# Designing a minibinder against a DUF2384 domain-containing protein

The target is a DUF2384 domain-containing protein from Marinobacter; the sequence shown may be one domain of it.

Target sequence: MESNEGPAVPTDKAAVALKGFRHIMAQWGCLEAEQKQLLGLSQAEFDELTADKSAEMSGQVLERISYLMGIARALDTLYPSDDRAAERIRKPTTDQPFCGLSPLAFMLANPQDGPRLTRRYFDWKTQV

Starting binder, 76 residues: NKISKKELKELKKELKKFLKEEKKSSKDDFDSLDLKNMIYYFFKSNAKEGAYKLLKKLEKAIDEGKSVDDLIKILD

A model of the two together, with the target as the first chain:
Amino acid sequence: MESNEGPAVPTDKAAVALKGFRHIMAQWGCLEAEQKQLLGLSQAEFDELTADKSAEMSGQVLERISYLMGIARALDTLYPSDDRAAERIRKPTTDQPFCGLSPLAFMLANPQDGPRLTRRYFDWKTQV
Amino acid sequence: NKISKKELKELKKELKKFLKEEKKSSKDDFDSLDLKNMIYYFFKSNAKEGAYKLLKKLEKAIDEGKSVDDLIKILD
């Protein structure tokens, strides 16, 4: 067995994740610069990931996409339409962790922890 | 707007490969939530009638605590 300590995400899992990411980015109306920043990627890394269907996806990128999917799913639960959900991610929010930033702006300013903390917030908002 | 039989078969095949990869991963309850979200957005990106019926079936099975093997059986 060939051992690789830097785990690449299996191709079929990466393909599913990337489809979901592209859908969410279109739903939120995110610019390429914002999409790159949300995944914490350099321009070269982002271009390779999004332009090449066989490109490798790191576990870290998969994890960030997973957080974004959770956020997007929570917004779909809380709001009656895609337009309302997209408006909410951009709305300045006083609650922690946002402290006056919109959830999107917070994630863009905090790429390492922002997606995780934002997902936690919206998961809590959907709890019964 | 309706998914063709060929498109549905290909979508099921792709999703089965994904689920088999997930089965190999021994994960806790948090991974089940991520699984539901990944399946949801996989289907939402296809946005075709017929595919949403399959999505609802899978989501119900996940909510009922069905195994990954049970989800694969739904795709058969």
């Amino acid at each position: 067995m060939e051992s690789n300590e830097g785990p690449a995400v299996p191709t079929d899992k990466a393909a599913v994740a990337l489809k979901g990411f592209r859908h969410i980015m279109a739903q939120w109306g995110c610019l390429e610069a914002e999409q790159k920043q949300l995944l914490g990627l350099s321009q070269a890394e982002f271009d390779e990931l999004t332009a090449d269907k066989s490109a490798e996806m790191s576990g870290q990128v998969l994890e960030r996409i997973s957080y974004l999917m959770g956020i997007a799913r929570a917004l779909d639960t809380l709001y009656p339409s895609d337009d309302r959900a997209a408006e909410r991610i951009r709305k300045p929010t006083t609650d922690q962790p946002f402290c006056g930033l919109s959830p999107l702006a917070f994630m863009l300013a905090n790429p390492q922890d922002g997606p995780r903390l934002t997902r936690r917030y919206f998961d809590w908002k959907t709890q019964v | 707007n309706k998914i063709s039989k060929k498109e549905l078969k290909e979508l099921k095949k792709e999703l089965k490969k994904f689920l088999k990869e997930e089965k190999k991963s021994s994960k806790d309850d948090f991974d089940s939530l991520d699984l539901k979200n990944m399946i949801y957005y996989f289907f939402k990106s296809n946005a075709k009638e017929g595919a949403y019926k399959l999505l609802k079936k899978l989501e119900k099975a996940i909510d009922e605590g069905k195994s990954v093997d049970d989800l694969i059986k739904i795709l058969d």

Nobody has measured binding here: the structures and the effects described below all come from a structure prediction model.

## Helices 1 and 2 beside Lys13, Val16 and Arg119

Round 1 makes three changes to the starting design: Phe18→Lys on helix 1, and Phe42→Leu and Ser45→Tyr on helix 2. Phe18 lies against the target's Lys13 and Val16, Phe42 rests on Val16 and Lys19, and Ser45 has only slight contact with Lys19 and His23. The trio is far inferior by the score, so the starting design remains the incumbent. The model no longer places the binder with confidence, so no new contacts can be read. A likely factor is that Lys18 puts a positive charge beside the target's Lys13 where an aromatic ring used to be, but the three changes cannot be separated.

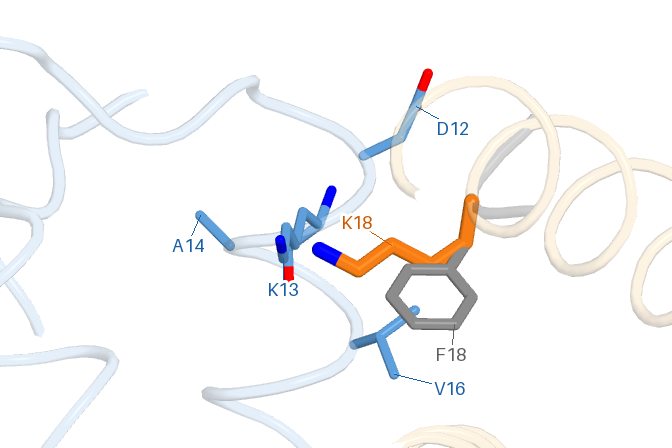
Close-up of Phe18→Lys, laid onto the earlier design's pose, with the old side chain gray, the new one orange and the target's Asp12, Lys13, Ala14 and Val16 blue. Throughout, dashed lines are the polar contacts of just the one model drawn; the text counts only contacts that most of the models share.

Round 2 changes Glu22→Arg on helix 1, and Asn37→Ser and Ser45→Asp on helix 2. In the incumbent, Glu22 forms a salt bridge with the target's Lys13, Asn37 sits against Met69 and Arg73, and Ser45 is at the edge near Lys19 and His23. Predicted binding is weaker, and the incumbent stays. The pose is again too uncertain to show what replaces these contacts. Swapping an acid for a base opposite Lys13 probably turns attraction into repulsion, though the other two changes may share the blame.

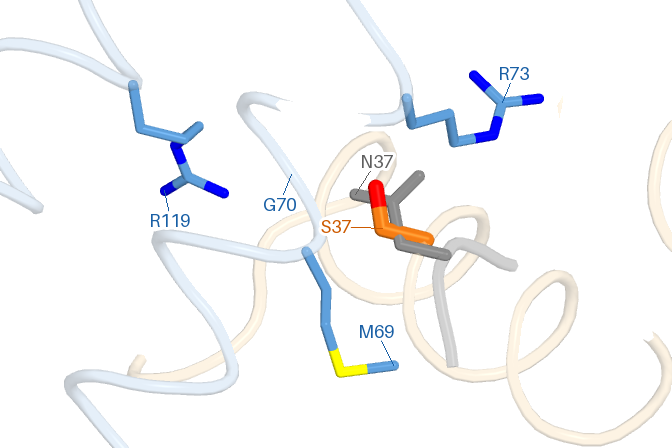
Close-up of Asn37→Ser, with the target's Met69, Gly70, Arg73 and Arg119 drawn.

Round 3 is a single change on helix 2, Asp34→Gly. Asp34 hydrogen-bonds to the target's Ser66 and forms a salt bridge with its Arg119. The variant underperforms in silico, and the incumbent is kept. No reliable pose comes back, but glycine has no side chain with which to make either contact, and that loss probably explains the result.

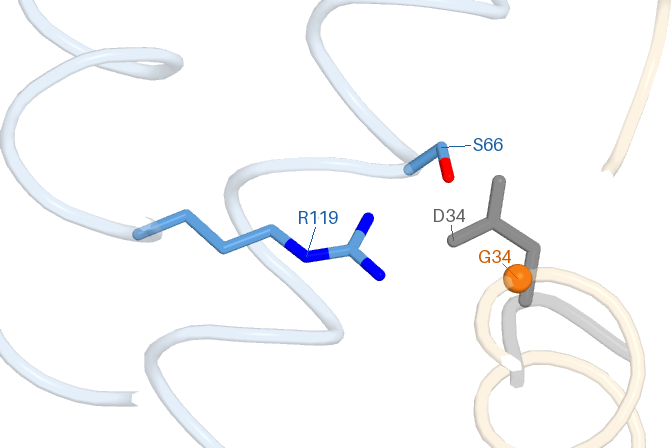
Close-up of Asp34→Gly, with the target's Ser66 and Arg119 drawn.

## The loop at position 30 and the face of helix 2

Round 4 changes Phe30→Ser, in the loop between helices 1 and 2. Phe30 has no steady contact with the target. Computed binding goes up, and Ser30 is carried forward in a new incumbent. The serine has no steady target contact either, so the contacts do not explain the gain.

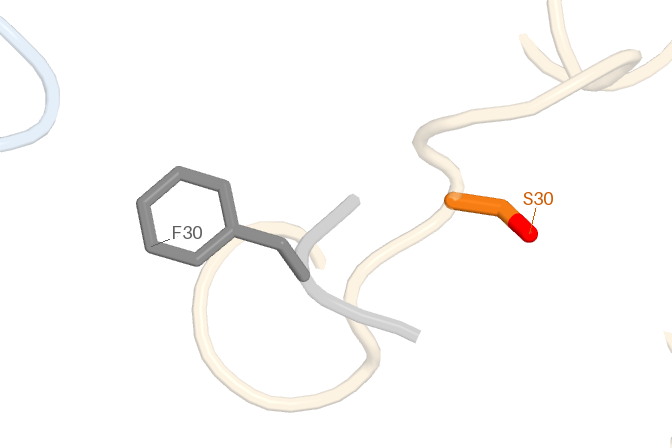
Close-up of Phe30→Ser, with the old binder laid onto the new pose and no target residue close enough to be drawn.

Round 5 makes four changes on helix 2: Leu33→Ala, Asp34→Glu, Tyr40→Phe and Phe42→Gly. Leu33 lightly touches the target's Arg119, while Asp34 bonds to Ser66 and Arg119. Tyr40 lies on Arg73 and hydrogen-bonds to Asp76, and Phe42 rests against Val16. Predicted binding is essentially unchanged, and the incumbent stays without these changes.

Glu34 keeps the hydrogen bond to Ser66 but not the salt bridge with Arg119. Phe40, lacking a hydroxyl, loses the bond to Asp76, and Gly42 keeps only faint contacts. The binder's Lys44 also loses its salt bridges with the target's Asp76 and Asp82. Against that, Lys17 gains a salt bridge with Asp12, Asn37 a hydrogen bond to Arg73, and Phe43 contact with Val16. Gains and losses may roughly cancel.

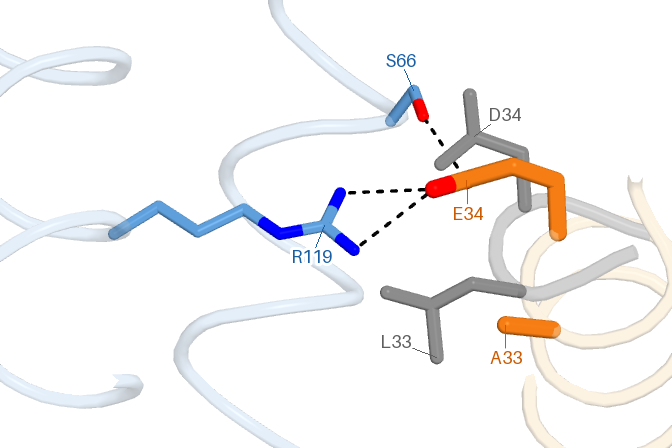
Close-up of Asp34→Glu and Leu33→Ala, with the target's Ser66 and Arg119 drawn.

## Helix 1 and the middle of helix 2

Round 6 tests Phe18→Gln alone, on helix 1. Phe18 still covers the target's Lys13 and Val16. The variant is inferior by the score, and by a wide margin; the incumbent keeps its phenylalanine. The model offers no dependable pose for Gln18. A polar, uncharged side chain is probably a poor substitute for an aromatic one against Val16, and here no other change clouds the comparison.

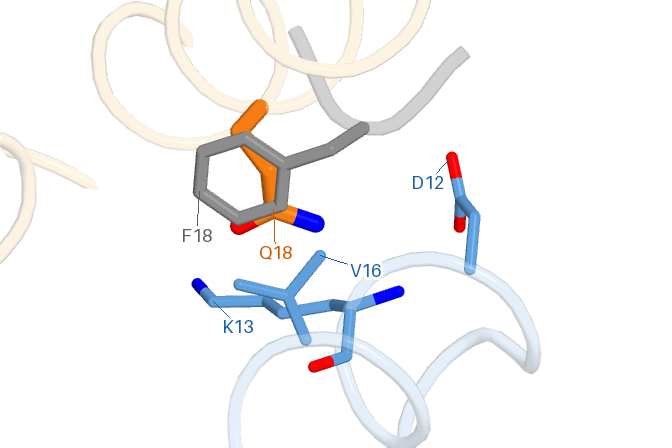
Close-up of Phe18→Gln, with the target's Asp12, Lys13 and Val16 drawn.

Round 7 combines Glu21→Arg on helix 1, Ser25→Ala in the loop, and Leu33→Arg and Met38→Ala on helix 2. Glu21 sits against the target's Pro10 and Asp12 and hydrogen-bonds to the backbone of Asp12 and Lys13, although its negative charge is close to that of Asp12. Ser25 skims Lys13, Leu33 skims Arg119, and Met38 rests on Val16, Ala17 and Met69. Computed binding goes down sharply, and the incumbent stands. The new contacts cannot be trusted. Arg33 would bring like charge towards Arg119, and Ala38 would offer less hydrophobic surface; either could contribute, and the round does not say which matters.

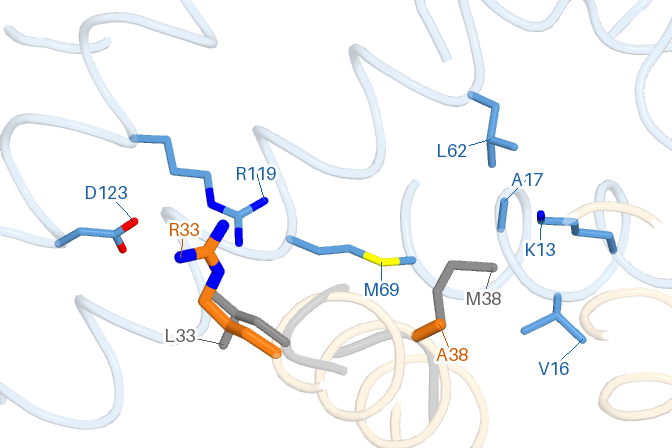
Close-up of Met38→Ala and Leu33→Arg, laid onto the earlier design's pose, with the target's Lys13, Val16, Ala17, Leu62, Met69, Arg119 and Asp123 drawn.

Round 8 changes Glu21→Ala on helix 1, and Tyr40→Leu and Phe42→Gln on helix 2. Glu21 has the contacts just described, Tyr40 touches the target's Arg73 and hydrogen-bonds to Asp76, and Phe42 lies on Val16. Predicted binding is greatly reduced, so nothing is carried forward. The interface is not predicted clearly enough to compare. Ala21 and Leu40 cannot make the side-chain hydrogen bonds of the residues they replace, which may be part of the cause.

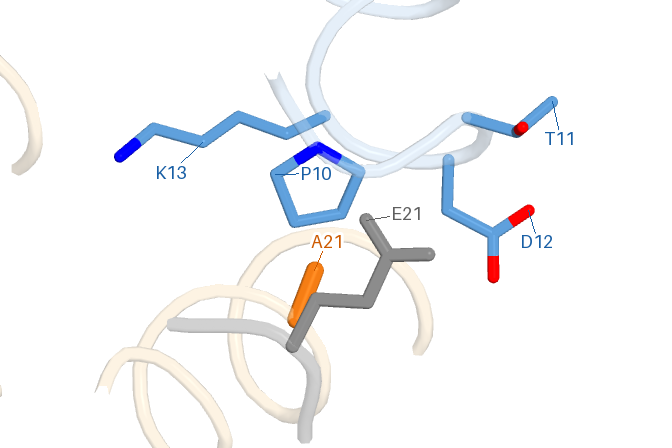
Close-up of Glu21→Ala, with the target's Pro10, Thr11, Asp12 and Lys13 drawn.

## Helix 2 near Ser66 and Met69

Round 9 is one change, Met38→His, in the middle of helix 2. Met38 rests on the target's Val16, Ala17 and Met69. The variant outperforms the incumbent in silico and replaces it, so His38 joins Ser30.

His38 stays against Ala17 and Met69, gives up Val16, and gains a hydrogen bond to Ser66. Elsewhere, Glu21 moves onto Lys13 and loses its bonds to the backbone of Asp12 and Lys13, Ser25 gains a hydrogen bond to Lys13, and Asp34 loses its bond to Ser66. Histidine can combine ring contact with polar bonding, which plausibly suits a spot where Ser66 lies beside hydrophobic residues.

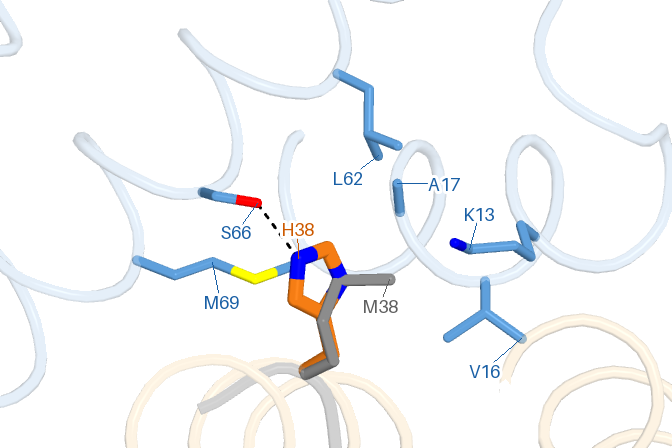
Close-up of Met38→His, with the target's Lys13, Val16, Ala17, Leu62, Ser66 and Met69 drawn.

Round 10 changes Lys36→Arg, Phe42→Tyr and Lys44→Arg, all on helix 2. Lys36 only brushes the target's Arg73. Phe42 rests on Val16 and Lys19, and Lys44 lies against His23, with its backbone hydrogen-bonded to the same residue. The combination falls far below the incumbent by the score and is dropped. The predicted pose is not firm enough to show new contacts. All three changes conserve general character, and the contacts give no clear reason for so large a loss.

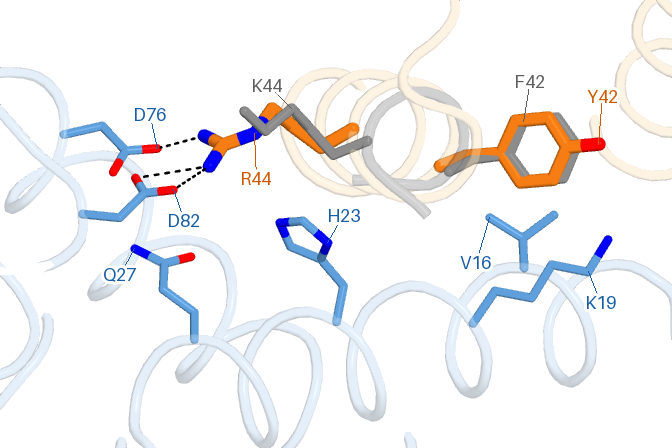
Close-up of Lys44→Arg and Phe42→Tyr, with the target's Val16, Lys19, His23, Gln27, Asp76 and Asp82 drawn.

Round 11 changes one residue on each helix: Phe18→Trp, His38→Ile and Glu59→Lys. Phe18 covers the target's Lys13 and Val16, His38 touches Ala17 and Met69 and bonds to Ser66, and Glu59 on helix 3 forms a salt bridge with Arg73. Predicted binding is much weaker, and the incumbent holds. The model is unsure where this binder sits. Lys59 would set positive against positive at Arg73, and Ile38 cannot hydrogen-bond to Ser66 through its side chain; both are plausible causes, neither isolated here.

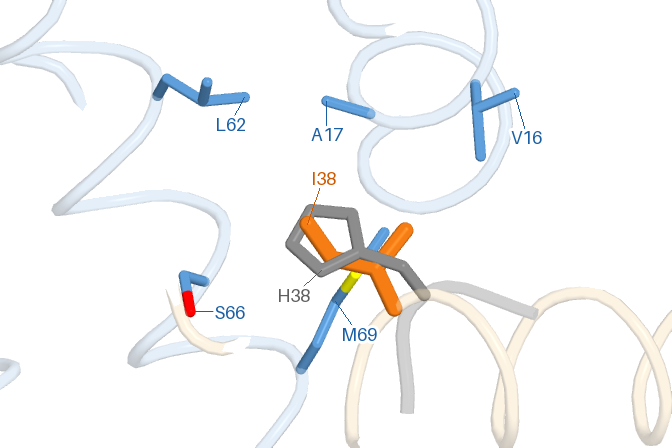
Close-up of His38→Ile, with the target's Val16, Ala17, Leu62, Ser66 and Met69 drawn.

## The loop facing Pro10 and Lys13

Round 12 changes Glu21→Ser at the end of helix 1, and Ser25→Asp and Ser30→Leu in the loop that follows. Glu21 touches the target's Pro10 and Lys13 with its charge close to Asp12, Ser25 hydrogen-bonds to Lys13, and Ser30 has no steady contact. The trio is superior by the score, and all three changes enter the incumbent.

Ser21 keeps light contact with Pro10, Asp12 and Lys13, without the like charge. Asp25 touches Pro10 and forms a salt bridge with Lys13, and Leu30 now rests on Lys13. The backbone of Asp28 also hydrogen-bonds to Lys13, and the binder's Lys44 forms a salt bridge with Asp82. Better charge pairing around Asp12 and Lys13 is a likely contributor, but the share of each change is unknown.

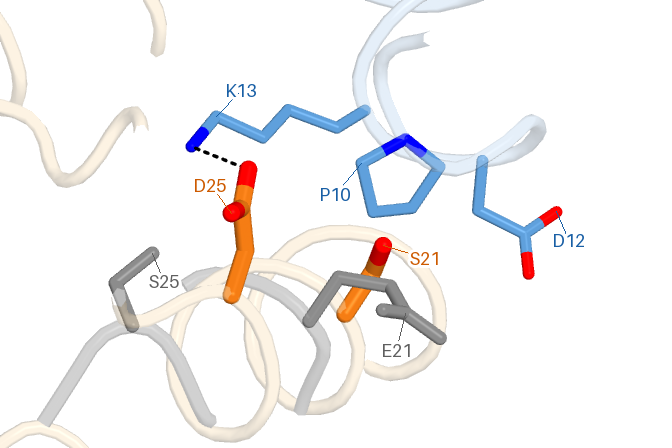
Close-up of Glu21→Ser and Ser25→Asp, with the target's Pro10, Asp12 and Lys13 drawn.

Round 13 changes Asp28→Asn and Asp29→Ser in the loop, Ser45→Ala on helix 2 and Glu64→Lys on helix 3. The backbone of Asp28 hydrogen-bonds to the target's Lys13, Asp29 merely grazes Lys13, Ser45 sits against His23, and Glu64 has no steady contact. Predicted binding is improved, and all four changes are carried forward.

The side chain of Asn28 hydrogen-bonds to the backbone of Pro7, while its own backbone keeps the bond to Lys13. Ser29 still grazes Lys13, Ala45 has only light contact with Lys19 and His23, and Lys64 remains clear of the target. Ser21 now rests on Pro10 and Leu30 reaches Leu62. The added bond from Asn28 may help, but the round does not isolate it.

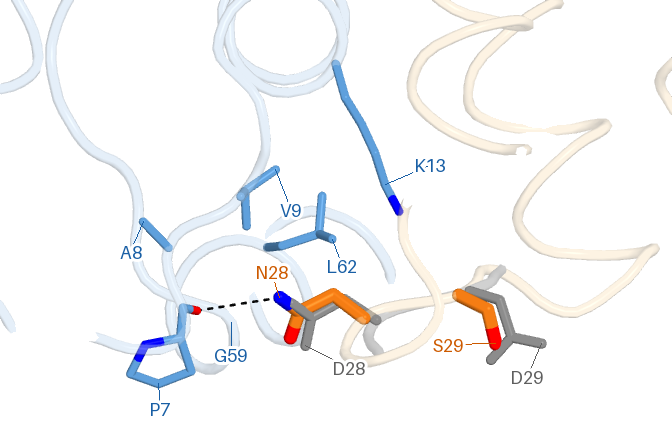
Close-up of Asp28→Asn and Asp29→Ser, with the target's Pro7, Ala8, Val9, Lys13, Gly59 and Leu62 drawn.

Round 14 changes Asp25→Asn in the loop, and His38→Arg and Tyr41→Glu on helix 2. Asp25 touches the target's Pro10 and pairs with Lys13, and His38 holds Ala17, Met69 and Ser66. Tyr41 lies among His23, Ile24, Met69, Ala72 and Arg73, with hydrogen bonds to the backbone of Ala72 and Arg73. The variant underperforms in silico by a large margin, and the incumbent remains. No pose is predicted with confidence. Replacing aromatic Tyr41 with a charged residue beside Ile24 and Met69 is probably costly, though the other changes may matter too.

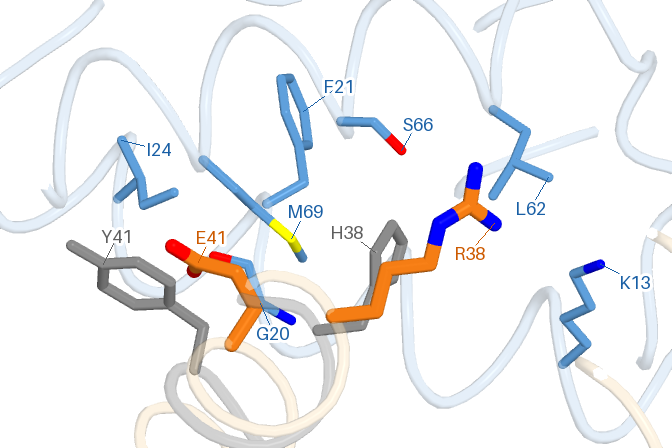
Close-up of Tyr41→Glu and His38→Arg, laid onto the earlier design's pose, with the target's Lys13, Gly20, Phe21, Ile24, Leu62, Ser66 and Met69 drawn.

## Contacts with Arg73, Pro7, Lys19 and Lys13

Round 15 takes Glu59→Lys on helix 3 by itself. Glu59 forms a salt bridge with the target's Arg73. Computed binding goes down by a wide margin, and Glu59 stays in the incumbent. Lys59 has no steady target contact, and the binder's Leu30 also loses its place on Lys13. Like charges at Arg73 are the probable reason. This change alone is enough for a large predicted loss, so round 11 says little about its Trp18 or Ile38.

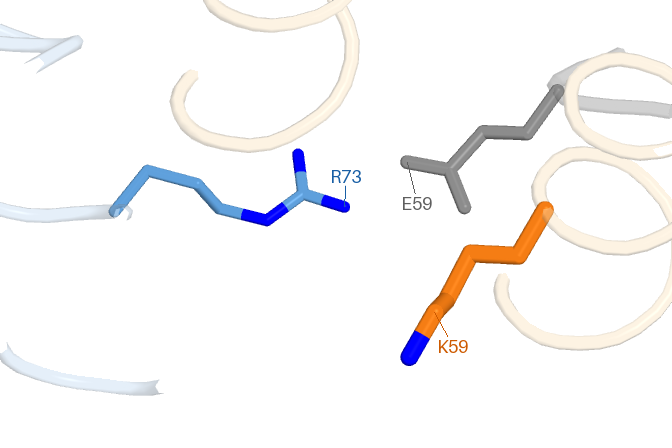
Close-up of Glu59→Lys, with the target's Arg73 drawn.

Round 16 changes Asn28→Phe in the loop. The side chain of Asn28 bonds to the backbone of the target's Pro7, and its backbone bonds to Lys13. By the score the variant is level with the incumbent, which is retained. Phe28 spreads over Pro7, Ala8, Val9 and Gly59 and keeps the backbone bond to Lys13. Glu22 and Asp25 gain contact with Lys13, and Ala45 with Lys19, while Ser21 leaves Pro10. The new hydrophobic contact probably makes up for the lost side-chain hydrogen bond.

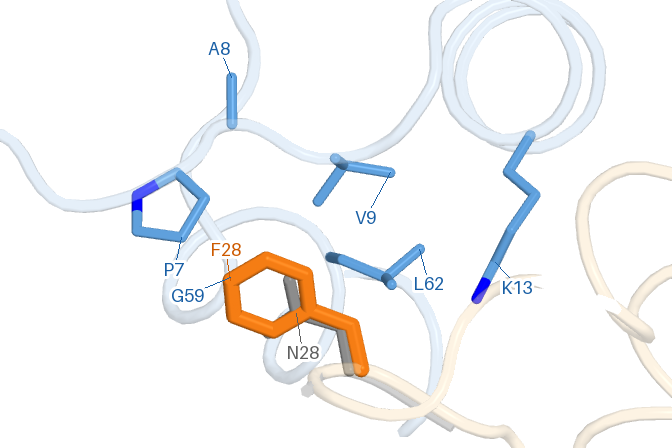
Close-up of Asn28→Phe, with the target's Pro7, Ala8, Val9, Lys13, Gly59 and Leu62 drawn.

Round 17 changes Glu14→Gln on helix 1. Glu14 forms a salt bridge with the target's Lys19. Predicted binding holds steady, and the incumbent keeps Glu14. Gln14, being uncharged, has only slight contact with Lys19, while the binder's Ala45 now rests on that residue. The salt bridge seems to add little to the prediction.

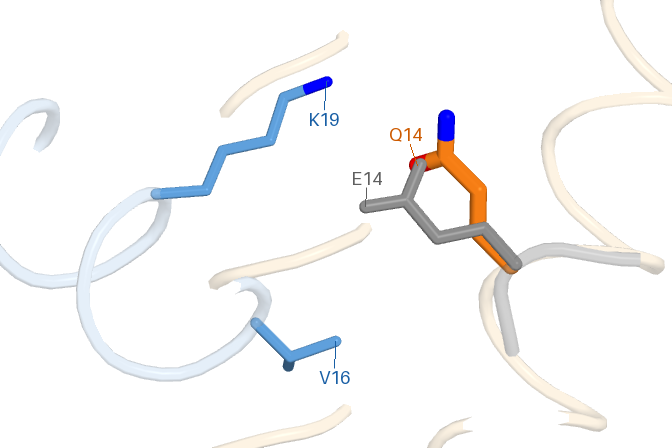
Close-up of Glu14→Gln, with the target's Val16 and Lys19 drawn.

Round 18 changes Phe18→Arg and Glu22→Met on helix 1, and Asp25→Ser and Lys27→Arg in the loop. Phe18 covers the target's Lys13 and Val16, Glu22 and Asp25 both pair with Lys13, and Lys27 rests on Pro7. Predicted binding is far weaker, and the incumbent is untouched. The contacts of the variant cannot be read reliably. Removing two acids and adding a base near Lys13 probably hurts, with no way to divide the effect among the four changes.

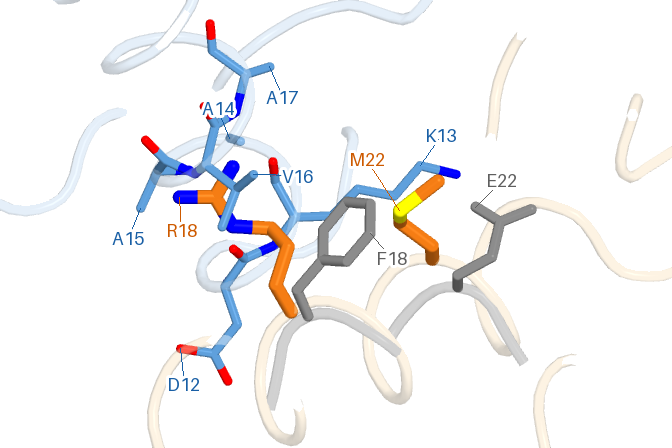
Close-up of Phe18→Arg and Glu22→Met, laid onto the earlier design's pose, with the target's Asp12, Lys13, Ala14, Ala15, Val16 and Ala17 drawn.

## The best design

The best design is the incumbent set in round 13. It differs from the start by Glu21→Ser, Ser25→Asp, Asp28→Asn, Asp29→Ser, Phe30→Leu, Met38→His, Ser45→Ala and Glu64→Lys. It is far superior to the starting design by the score, and its interface is predicted with confidence.

Final binder: NKISKKELKELKKELKKFLKSEKKDSKNSLDSLDLKNHIYYFFKANAKEGAYKLLKKLEKAIDKGKSVDDLIKILD

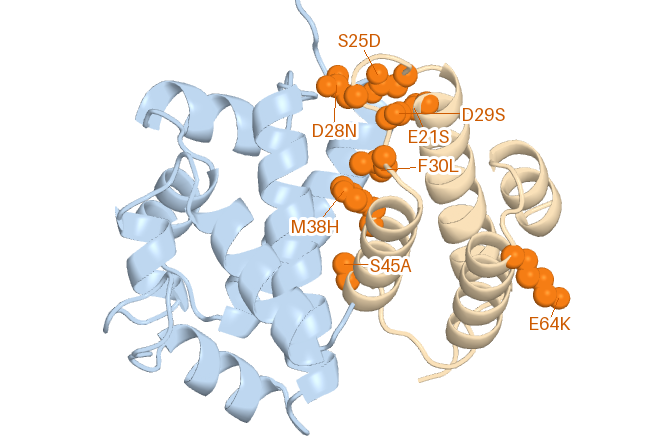
The whole final complex, with the target pale blue, the binder pale orange and the side chains that differ from the start shown as orange spheres.

## What this target wants from a binder

The predictions favor an aromatic residue at binder position 18, against the target's Lys13 and Val16. Glutamine alone is far worse there, and lysine and arginine appear only in losing combinations. Tryptophan has not had a fair test.

They also favor acids opposite the target's basic residues, though not equally. Glu59 facing Arg73 matters most clearly, since lysine alone is very costly. Asp34, near Ser66 and Arg119, should not become glycine; glutamate there is tolerated within a mixed round. Glu22 and Asp25 suit Lys13 on charge grounds, but neither has been isolated. Glu14 looks optional, since glutamine does as well.

At position 38, histidine beats methionine in a direct comparison, reaching Ser66 while staying on Ala17 and Met69. Tyr41 has the broadest contacts on helix 2 and is best kept, although its only replacement, glutamate, was tested alongside other changes. Phe42 is less clear: several replacements sit in losing combinations, yet glycine appears in one that breaks even.

The loop has more freedom. Position 28 accepts either asparagine or phenylalanine near Pro7. At position 30, serine improves on phenylalanine, and leucine belongs to a later improvement made together with other changes. Serine at 21 comes from that same round, so its own value is unproven.

Above all, the predictions advise against placing positive charge beside Arg73 or replacing Phe18 with a polar side chain. Extra positive charge near Lys13 is also best avoided, though the evidence there comes from combined changes.